# Fitting a nanobody to a bacterial UPF0225 protein

The site on this target mixes oily and aromatic side chains with charges of both signs and exposed backbone. A binder has to cover the nonpolar surface without stranding polar groups, which pay a price for leaving water unless they find a partner. The target is the bacterial UPF0225 protein E2F46_09885, possibly just one domain of it, and the binder is a nanobody. All structures and outcomes here are a model's predictions, untested at the bench.

Target sequence: MADTCPCGTGRGYAACCGPLHEGSPAPDAEALMRSRYSAYVLEDAAYLLRSWHASTRPADLSFDEPPARKPAWLKLEVKSHAATGEDTAEVIFVARYRIGGGSVVRMREHSRFVREGGRWFYLDAVVD

Starting nanobody: EVQLVESGGGLVQAGGSLRLSCVASGITISGYYMAWYRQPPGNERDWVATIRGENTEYADSVKGRFTVSRDNAKNTLYLQMNSLEPEDTATYYCWDLNLRIWGQGTLVTVSS

Here is the predicted structure of the unmutated complex.
């Protein structure tokens, strides 16, 4: 049974974010952002680190917070995706999640991306 | 290198107060979802308080005694701890959901 991709395109994982997690380059910054969202859902620290630009990358990532405090990711909505240069782009998205039996949290992020060597990388979030 | 560094721990008598700080370095963080956890000696890490955007949430055991706050200009998360009790003794950790990193911890010891 094919699993629906966590990023919410409606496609199966193997036809959406799966190839990117296995090493294929993302075709654009939105695809990279969606693949990173899926990696957060799947707790794929290795993918998150290798898709993160070295200048802003943390040394390590952790998914060892108590199970009761882990986010249940509910929905991803991409609000805008724009090239800002030949090898730079920005994505604004909203993620919705819940922790425990709590209220749904709406998290908006304005993310920047750079392309190097034919591959897109997450750079950072814009503070606005 | 991106990291979180906690400070402000120490030895304090029951009923006392401490303010913990967590400074982010190596990046200006969005800091949308940050939290404090604590690990009592010989026990698992327990959630203490969360700040997300302008909303805060607290574990029942610390409500009314602890206050989490943030100074975005200083990339700093704070935990004000009042009316400390011996059961508050623990190593306190800062956590950032987006970065998925912990700080190294700061020890708080509350003597009776």
């Amino acid at each position: 049974m094919a699993d629906t991709c966590p990023c919410g395109t409606g496609r199966g994982y193997a036809a959406c974010c799966g190839p990117l997690h296995e090493g294929s380059p993302a075709p654009d910054a939105e695809a990279l952002m969606r693949s990173r969202y899926s990696a957060y859902v799947l707790e794929d620290a290795a993918y998150l680190l290798r898709s993160w630009h070295a200048s802003t990358r943390p040394a390590d990532l952790s998914f060892d917070e108590p199970p009761a405090r882990k986010p249940a990711w509910l929905k991803l909505e991409v609000k805008s995706h724009a090239a800002t240069g030949e090898d730079t782009a920005e994505v604004i998205f909203v993620a919705r999640y819940r922790i425990g039996g709590g209220s749904v949290v709406r998290m908006r992020e304005h993310s920047r991306f750079v392309r190097e060597g034919g591959r897109w990388f997450y750079l950072d979030a814009v503070v606005d | 290198e991106v990291q979180l560094v906690e400070s402000g721990g120490g030895l304090v008598q029951a009923g006392g107060s401490l303010r913990l700080s967590c400074v982010a370095s190596g990046i200006t963080i969005s800091g949308y979802y940050m939290a404090w956890y604590r690990q009592p000696p010989g026990n698992e890490r327990d959630w203490v308080a969360t700040i997300r955007g302008e909303n805060t949430e607290y574990a029942d055991s610390v409500k009314g005694r602890f206050t989490v706050s943030r100074d975005n200009a200083k990339n700093t998360l704070y935990l004000q701890m009042n009316s400390l009790e011996p059961e508050d003794t623990a190593t306190y950790y800062c956590w950032d959901l987006n970065l998925r990193i912990w700080g190294q911890g700061t020890l708080v010891t509350v003597s009776s």

Residues are numbered sequentially along each chain, not by an antibody scheme. Each mutant carries one swap in the nanobody and is compared with the baseline, the best design up to that point.

## Around the target's R69 and Y97

Problem: What does E57W do in CDR2?

Solution: Predicted binding is far weaker, and the baseline stays. Binder E57 forms a salt bridge with target R69, whereas the mutant cannot be placed reliably on the target. Tryptophan is bulky and neutral, so the lost charge pairing, the added size or both may be responsible.

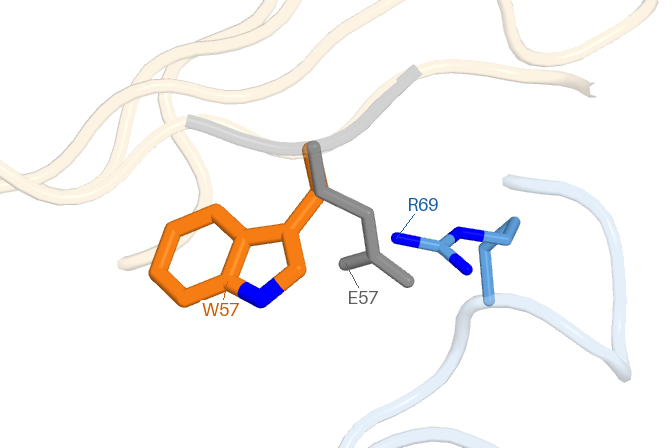
E57W overlaid on the earlier pose near target R69, with the old side chain gray, the new one orange and target residues blue. Dashes in these pictures mark polar contacts in a single prediction; only those that persist from model to model count as bonds in the text.

Problem: How does Y33S fare in CDR1?

Solution: The mutant is much less likely to bind, by the model, and is dropped. Binder Y33 rests against target Y97 and I99; with serine, no convincing arrangement emerges. Serine keeps a hydroxyl but is probably too short to reach these neighbours.

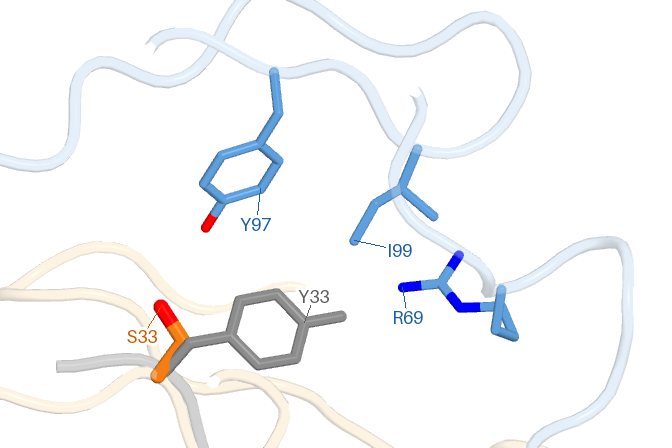
Y33S overlaid on the earlier pose, with target R69, Y97 and I99.

## Along the target's stretch from T56 to E65

Problem: What follows from R100G in CDR3?

Solution: Predicted binding weakens sharply, so arginine stays. Binder R100 lies against target Y40, L61 and F63, hydrogen-bonds to the backbone of target S62 and forms a salt bridge with target E65, though it also sits near the like charge of target K70. The glycine mutant has no dependable placement. It gives up both a nonpolar stem and a charged tip, and may loosen the loop as well.

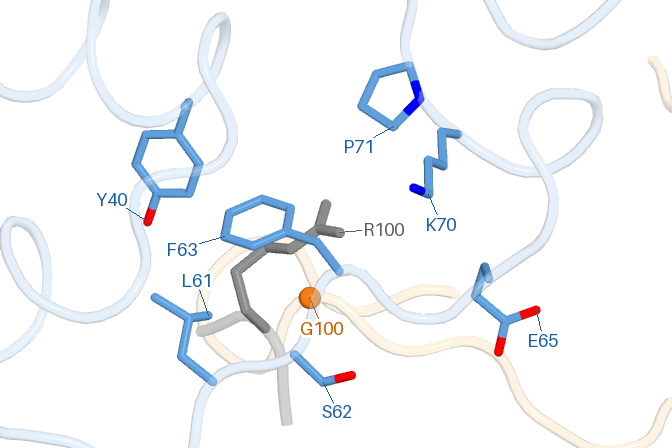
R100G with target Y40, L61, S62, F63, E65, K70 and P71.

Problem: How does CDR1 respond to I27F?

Solution: By the model, binding becomes far less likely, and the swap is discarded. Binder I27 touches target T56 and D124, while the mutant's position on the target is uncertain. Both side chains are hydrophobic, which suggests a problem of shape: a flat ring may not fit where a compact, branched chain does.

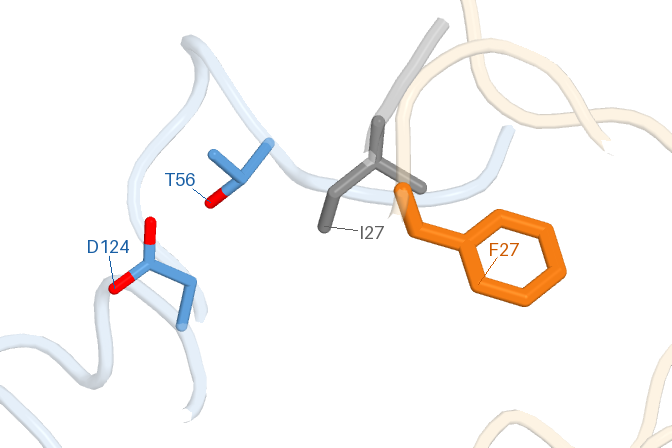
I27F overlaid on the earlier pose, with target T56 and D124.

Problem: What happens with W95H, at the base of CDR3?

Solution: This mutant has much weaker predicted binding and is set aside. Binder W95 leans on target E65, and with histidine the model finds no trustworthy complex. The smaller, more polar ring may cover too little surface or support the loop less well.

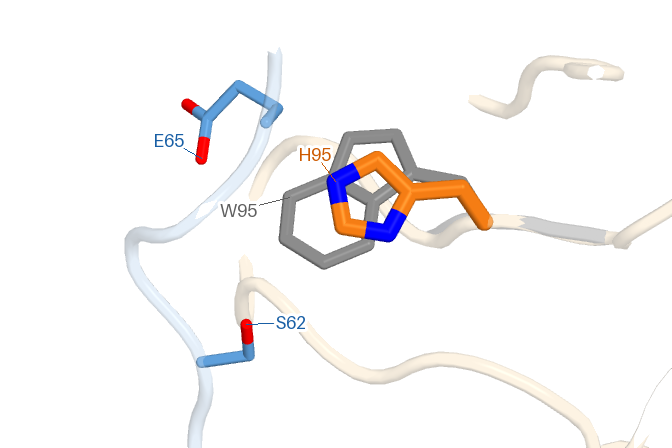
W95H overlaid on the earlier pose, with target S62 and E65.

## The target's aromatic patch and its edge

Problem: What does Y33A do in CDR1?

Solution: Predicted binding is far weaker, leaving the baseline in place. The tyrosine's contact with target Y97 and I99 gives way to an unresolved placement. Alanine and serine together suggest that a very short side chain is insufficient here, with or without a hydroxyl.

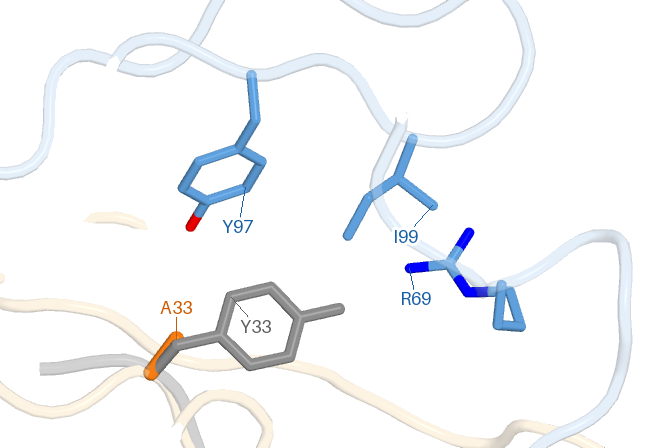
Y33A overlaid on the earlier pose, with target R69, Y97 and I99.

Problem: How does L97P affect the design?

Solution: The model rates the mutant much less likely to bind, so it goes no further. Binder L97, in CDR3, nestles against target P71 and Y97, but the proline version docks with little certainty. Proline has less reach, lacks a backbone NH and restricts the chain, any of which could disturb the loop.

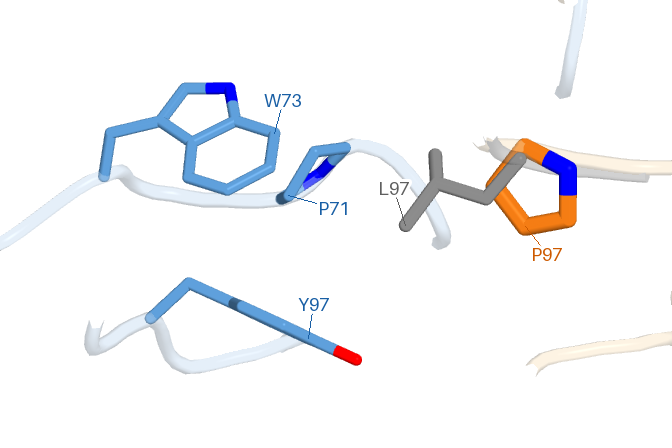
L97P overlaid on the earlier pose, with target P71, W73 and Y97.

Problem: What comes of N98D, next along CDR3?

Solution: Predicted binding drops steeply, and the swap is rejected. Binder N98 makes a backbone hydrogen bond to target Y40 and touches target M107; the mutant has no reliable bound arrangement. Aspartate is nearly the same shape, so charge is the likely difficulty, with nonpolar M107 and acidic E109 nearby on the target.

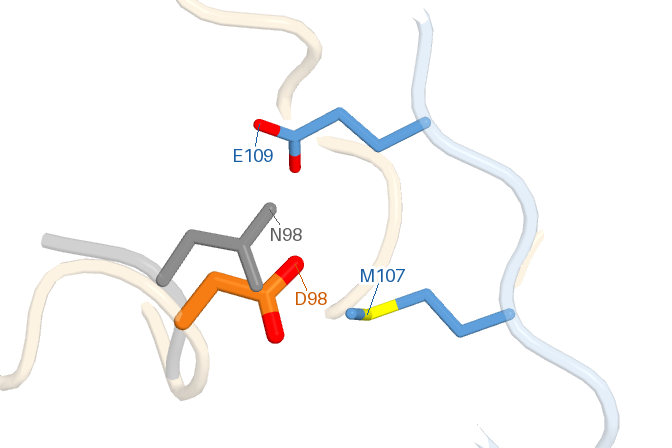
N98D overlaid on the earlier pose, with target M107 and E109.

Problem: What is the effect of I101T in CDR3?

Solution: Predicted binding is essentially unchanged, and the baseline keeps isoleucine. Binder I101 sits against target P58, whereas threonine hydrogen-bonds to the backbone of target D60. Binder V2 also exchanges its contact with target P58 for a backbone hydrogen bond with target A59. The polar gains seem to offset the nonpolar losses.

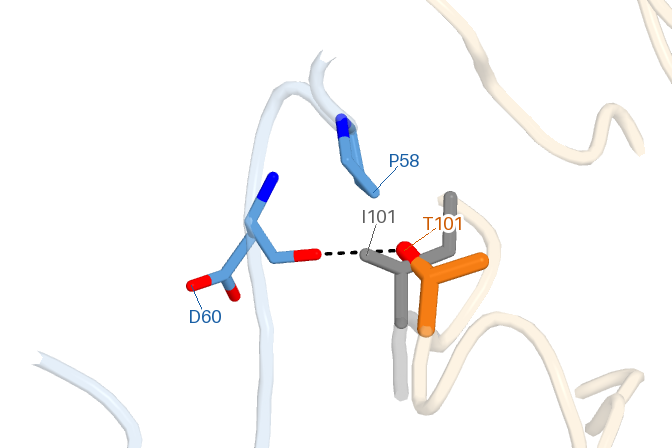
I101T with target P58 and D60.

Problem: What does L97M do in CDR3?

Solution: The mutant is more likely to bind, by the model, and becomes the baseline. Methionine touches target P71 and Y97, just as leucine does, so the contacts alone do not explain the gain. Its longer, flexible chain may settle more closely between these rings while leaving the backbone freer than proline would.

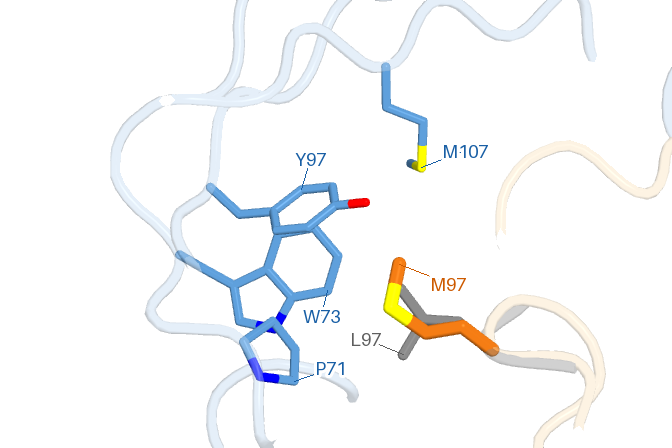
L97M with target P71, W73, Y97 and M107.

## Where CDR1 and the middle of CDR3 meet the target

Problem: With binder M97 in place, how does Y33K fare?

Solution: Predicted binding is much weaker, and tyrosine remains. In this baseline, binder Y33 touches target Y97 and M107 and hydrogen-bonds to the backbone of target R106. Lysine leaves the complex poorly defined. It has length, but its positive charge may be unwelcome near target R69 and binder R52.

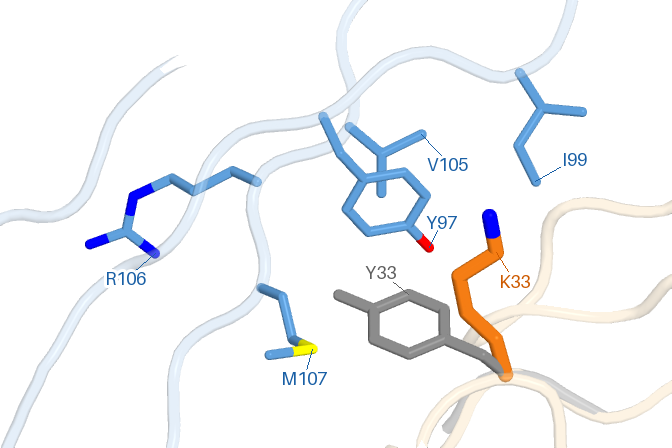
Y33K overlaid on the earlier pose, with target Y97, I99, V105, R106 and M107.

Problem: What follows from L99F in CDR3?

Solution: Binding is far less likely, by the model, so the baseline holds. Binder L99 fits against target W52, and the phenylalanine mutant cannot be positioned with confidence. Although aromatic rings often pair well, this space may be too tight for another.

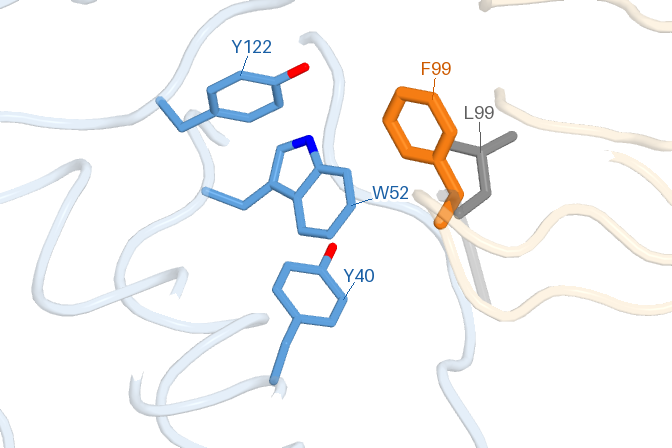
L99F with target Y40, W52 and Y122.

Problem: And what does L99S do?

Solution: It too makes predicted binding much weaker and is left behind. Leucine's contact with target W52 is replaced by no credible docking. With both a larger ring and a small polar group faring poorly, the position appears to need a nonpolar side chain of about leucine's size.

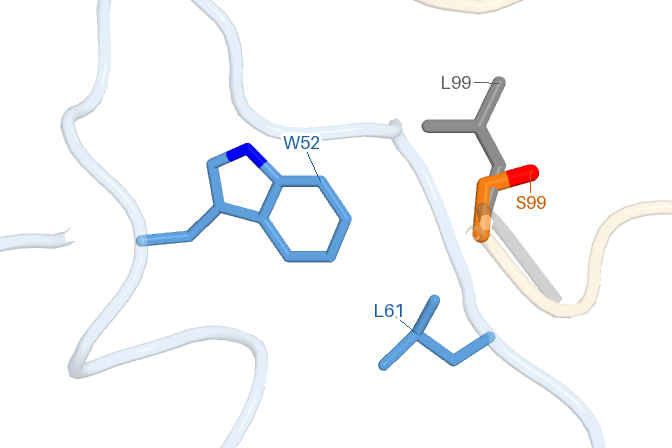
L99S with target W52 and L61.

Problem: What happens with N98F in CDR3?

Solution: Predicted binding is stronger, and F98 joins M97 in the baseline. The backbone hydrogen bond to target Y40 persists, and binder Y32 gains contact with target E109. The ring itself shows no clear new partner here, so the cause is uncertain. A neutral, hydrophobic group plausibly suits these largely nonpolar surroundings better than asparagine or aspartate.

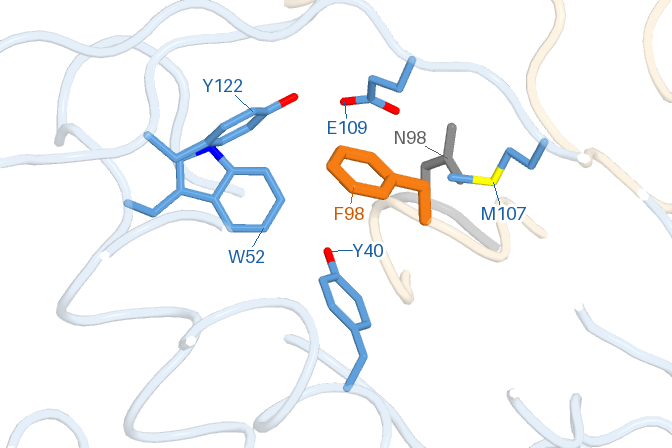
N98F with target Y40, W52, M107, E109 and Y122.

## Among the target's charged and aromatic side chains

Problem: What does Y32T do in CDR1?

Solution: The mutant is about as likely to bind as the baseline, by the model, and is not adopted. Binder Y32 touches and hydrogen-bonds to target E109, while threonine makes no lasting contact. Binder Y33 also loses a hydrogen bond to target R69. These interactions apparently contribute little on balance.

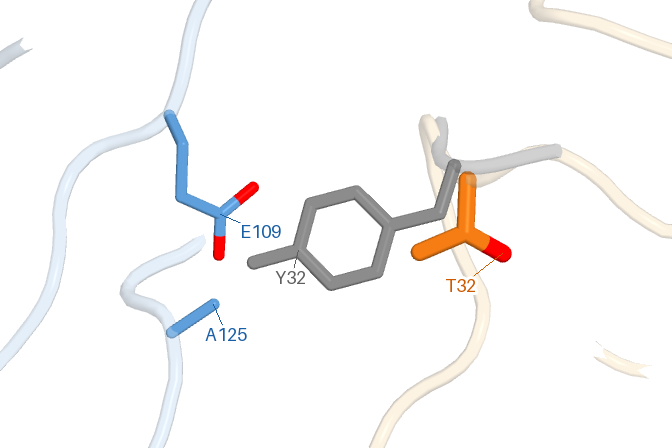
Y32T with target E109 and A125.

Problem: How does Y33E fare in CDR1?

Solution: Predicted binding strengthens, and E33 enters the baseline. Here binder Y33 hydrogen-bonds to target R69 and touches target I99; glutamate instead lies against target Y97 and hydrogen-bonds to it. Binder R52 now sits near the like charge of target R69, which an acid close by might soften. Glutamate seems to offer reach that serine and alanine lack, with a more suitable charge than lysine, although those swaps were made in earlier baselines.

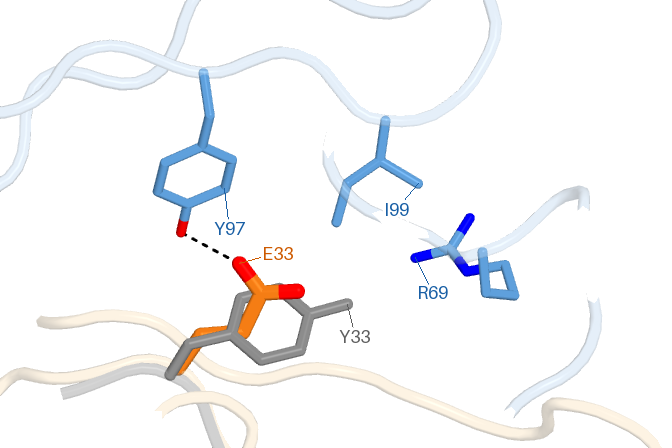
Y33E with target R69, Y97 and I99.

Problem: What is the effect of Y32K in CDR1?

Solution: The mutant is far less likely to bind, by the model, and Y32 stays. Tyrosine now touches target M107 and A125 and hydrogen-bonds to target E109, while lysine keeps only a salt bridge to E109. Binder F98 gains contact with target F93, and binder R100 with target P71, but binder V2 leaves target R57 and P58, and binder Y37 leaves target R69. Since threonine is tolerated in the previous baseline, losing the ring may matter less than a shift in the whole fit.

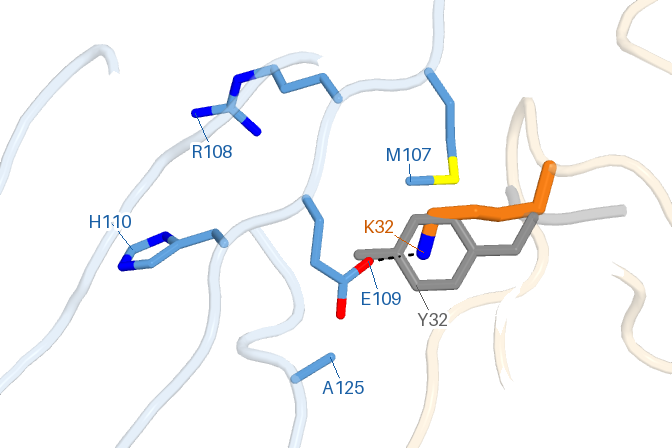
Y32K with target M107, R108, E109, H110 and A125.

Problem: What comes of R100W in CDR3?

Solution: Predicted binding is far weaker, and the baseline stands. Tryptophan still touches target Y40, L61 and F63 and adds target P71 and W73, but the hydrogen bonds to target S62 vanish and the salt bridge to target E65 becomes a neutral hydrogen bond. Binder E33 loses its packing against target Y97, and binder W95 leaves target S62 and E65. New contacts from binder E1, Y37 and F98 do not compensate. As with glycine, the loss of arginine's polar anchoring is a likely cause.

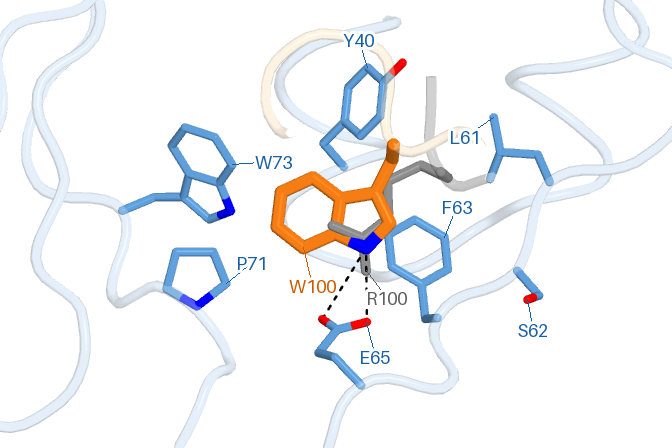
R100W with target Y40, L61, S62, F63, E65, P71 and W73.

## The whole interface

The best design carries Y33E, L97M and N98F. Its predicted binding is far stronger than that of the starting nanobody, and its interface is modelled with confidence.

Final nanobody: EVQLVESGGGLVQAGGSLRLSCVASGITISGYEMAWYRQPPGNERDWVATIRGENTEYADSVKGRFTVSRDNAKNTLYLQMNSLEPEDTATYYCWDMFLRIWGQGTLVTVSS

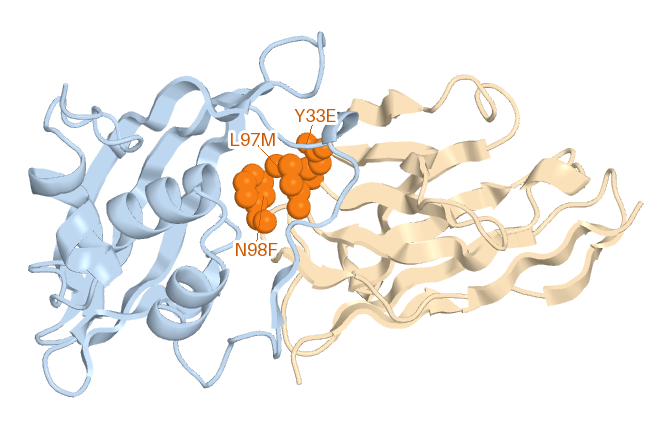
The final complex, with the target pale blue, the binder pale orange and side chains that differ from the start as orange spheres.

The predictions favor a CDR3 that joins nonpolar packing to a polar anchor. Binder position 97 suits flexible methionine, which in the final complex meets target P71, W73 and Y97. Position 98 suits phenylalanine, which ends up against target W73 and M107, and position 99 suits leucine against target W52. Arginine at binder position 100 ties together the target's Y40, L61 and F63, the S62 backbone and the E65 charge. Binder W95 and I27 are also best retained.

Near target R69 and Y97, the predictions favor glutamates: binder E57 for the salt bridge and binder E33 for the hydrogen bond. Binder positions 32 and 101 are more forgiving, each accepting threonine.

The model disfavors lysine at binder positions 32 and 33, very short side chains at 33, 99 and 100, proline at 97, aspartate at 98, histidine at 95, and bulky rings at 27, 57, 99 and 100. An added salt bridge or broader contact appears to be worth little if it unsettles the rest of the interface.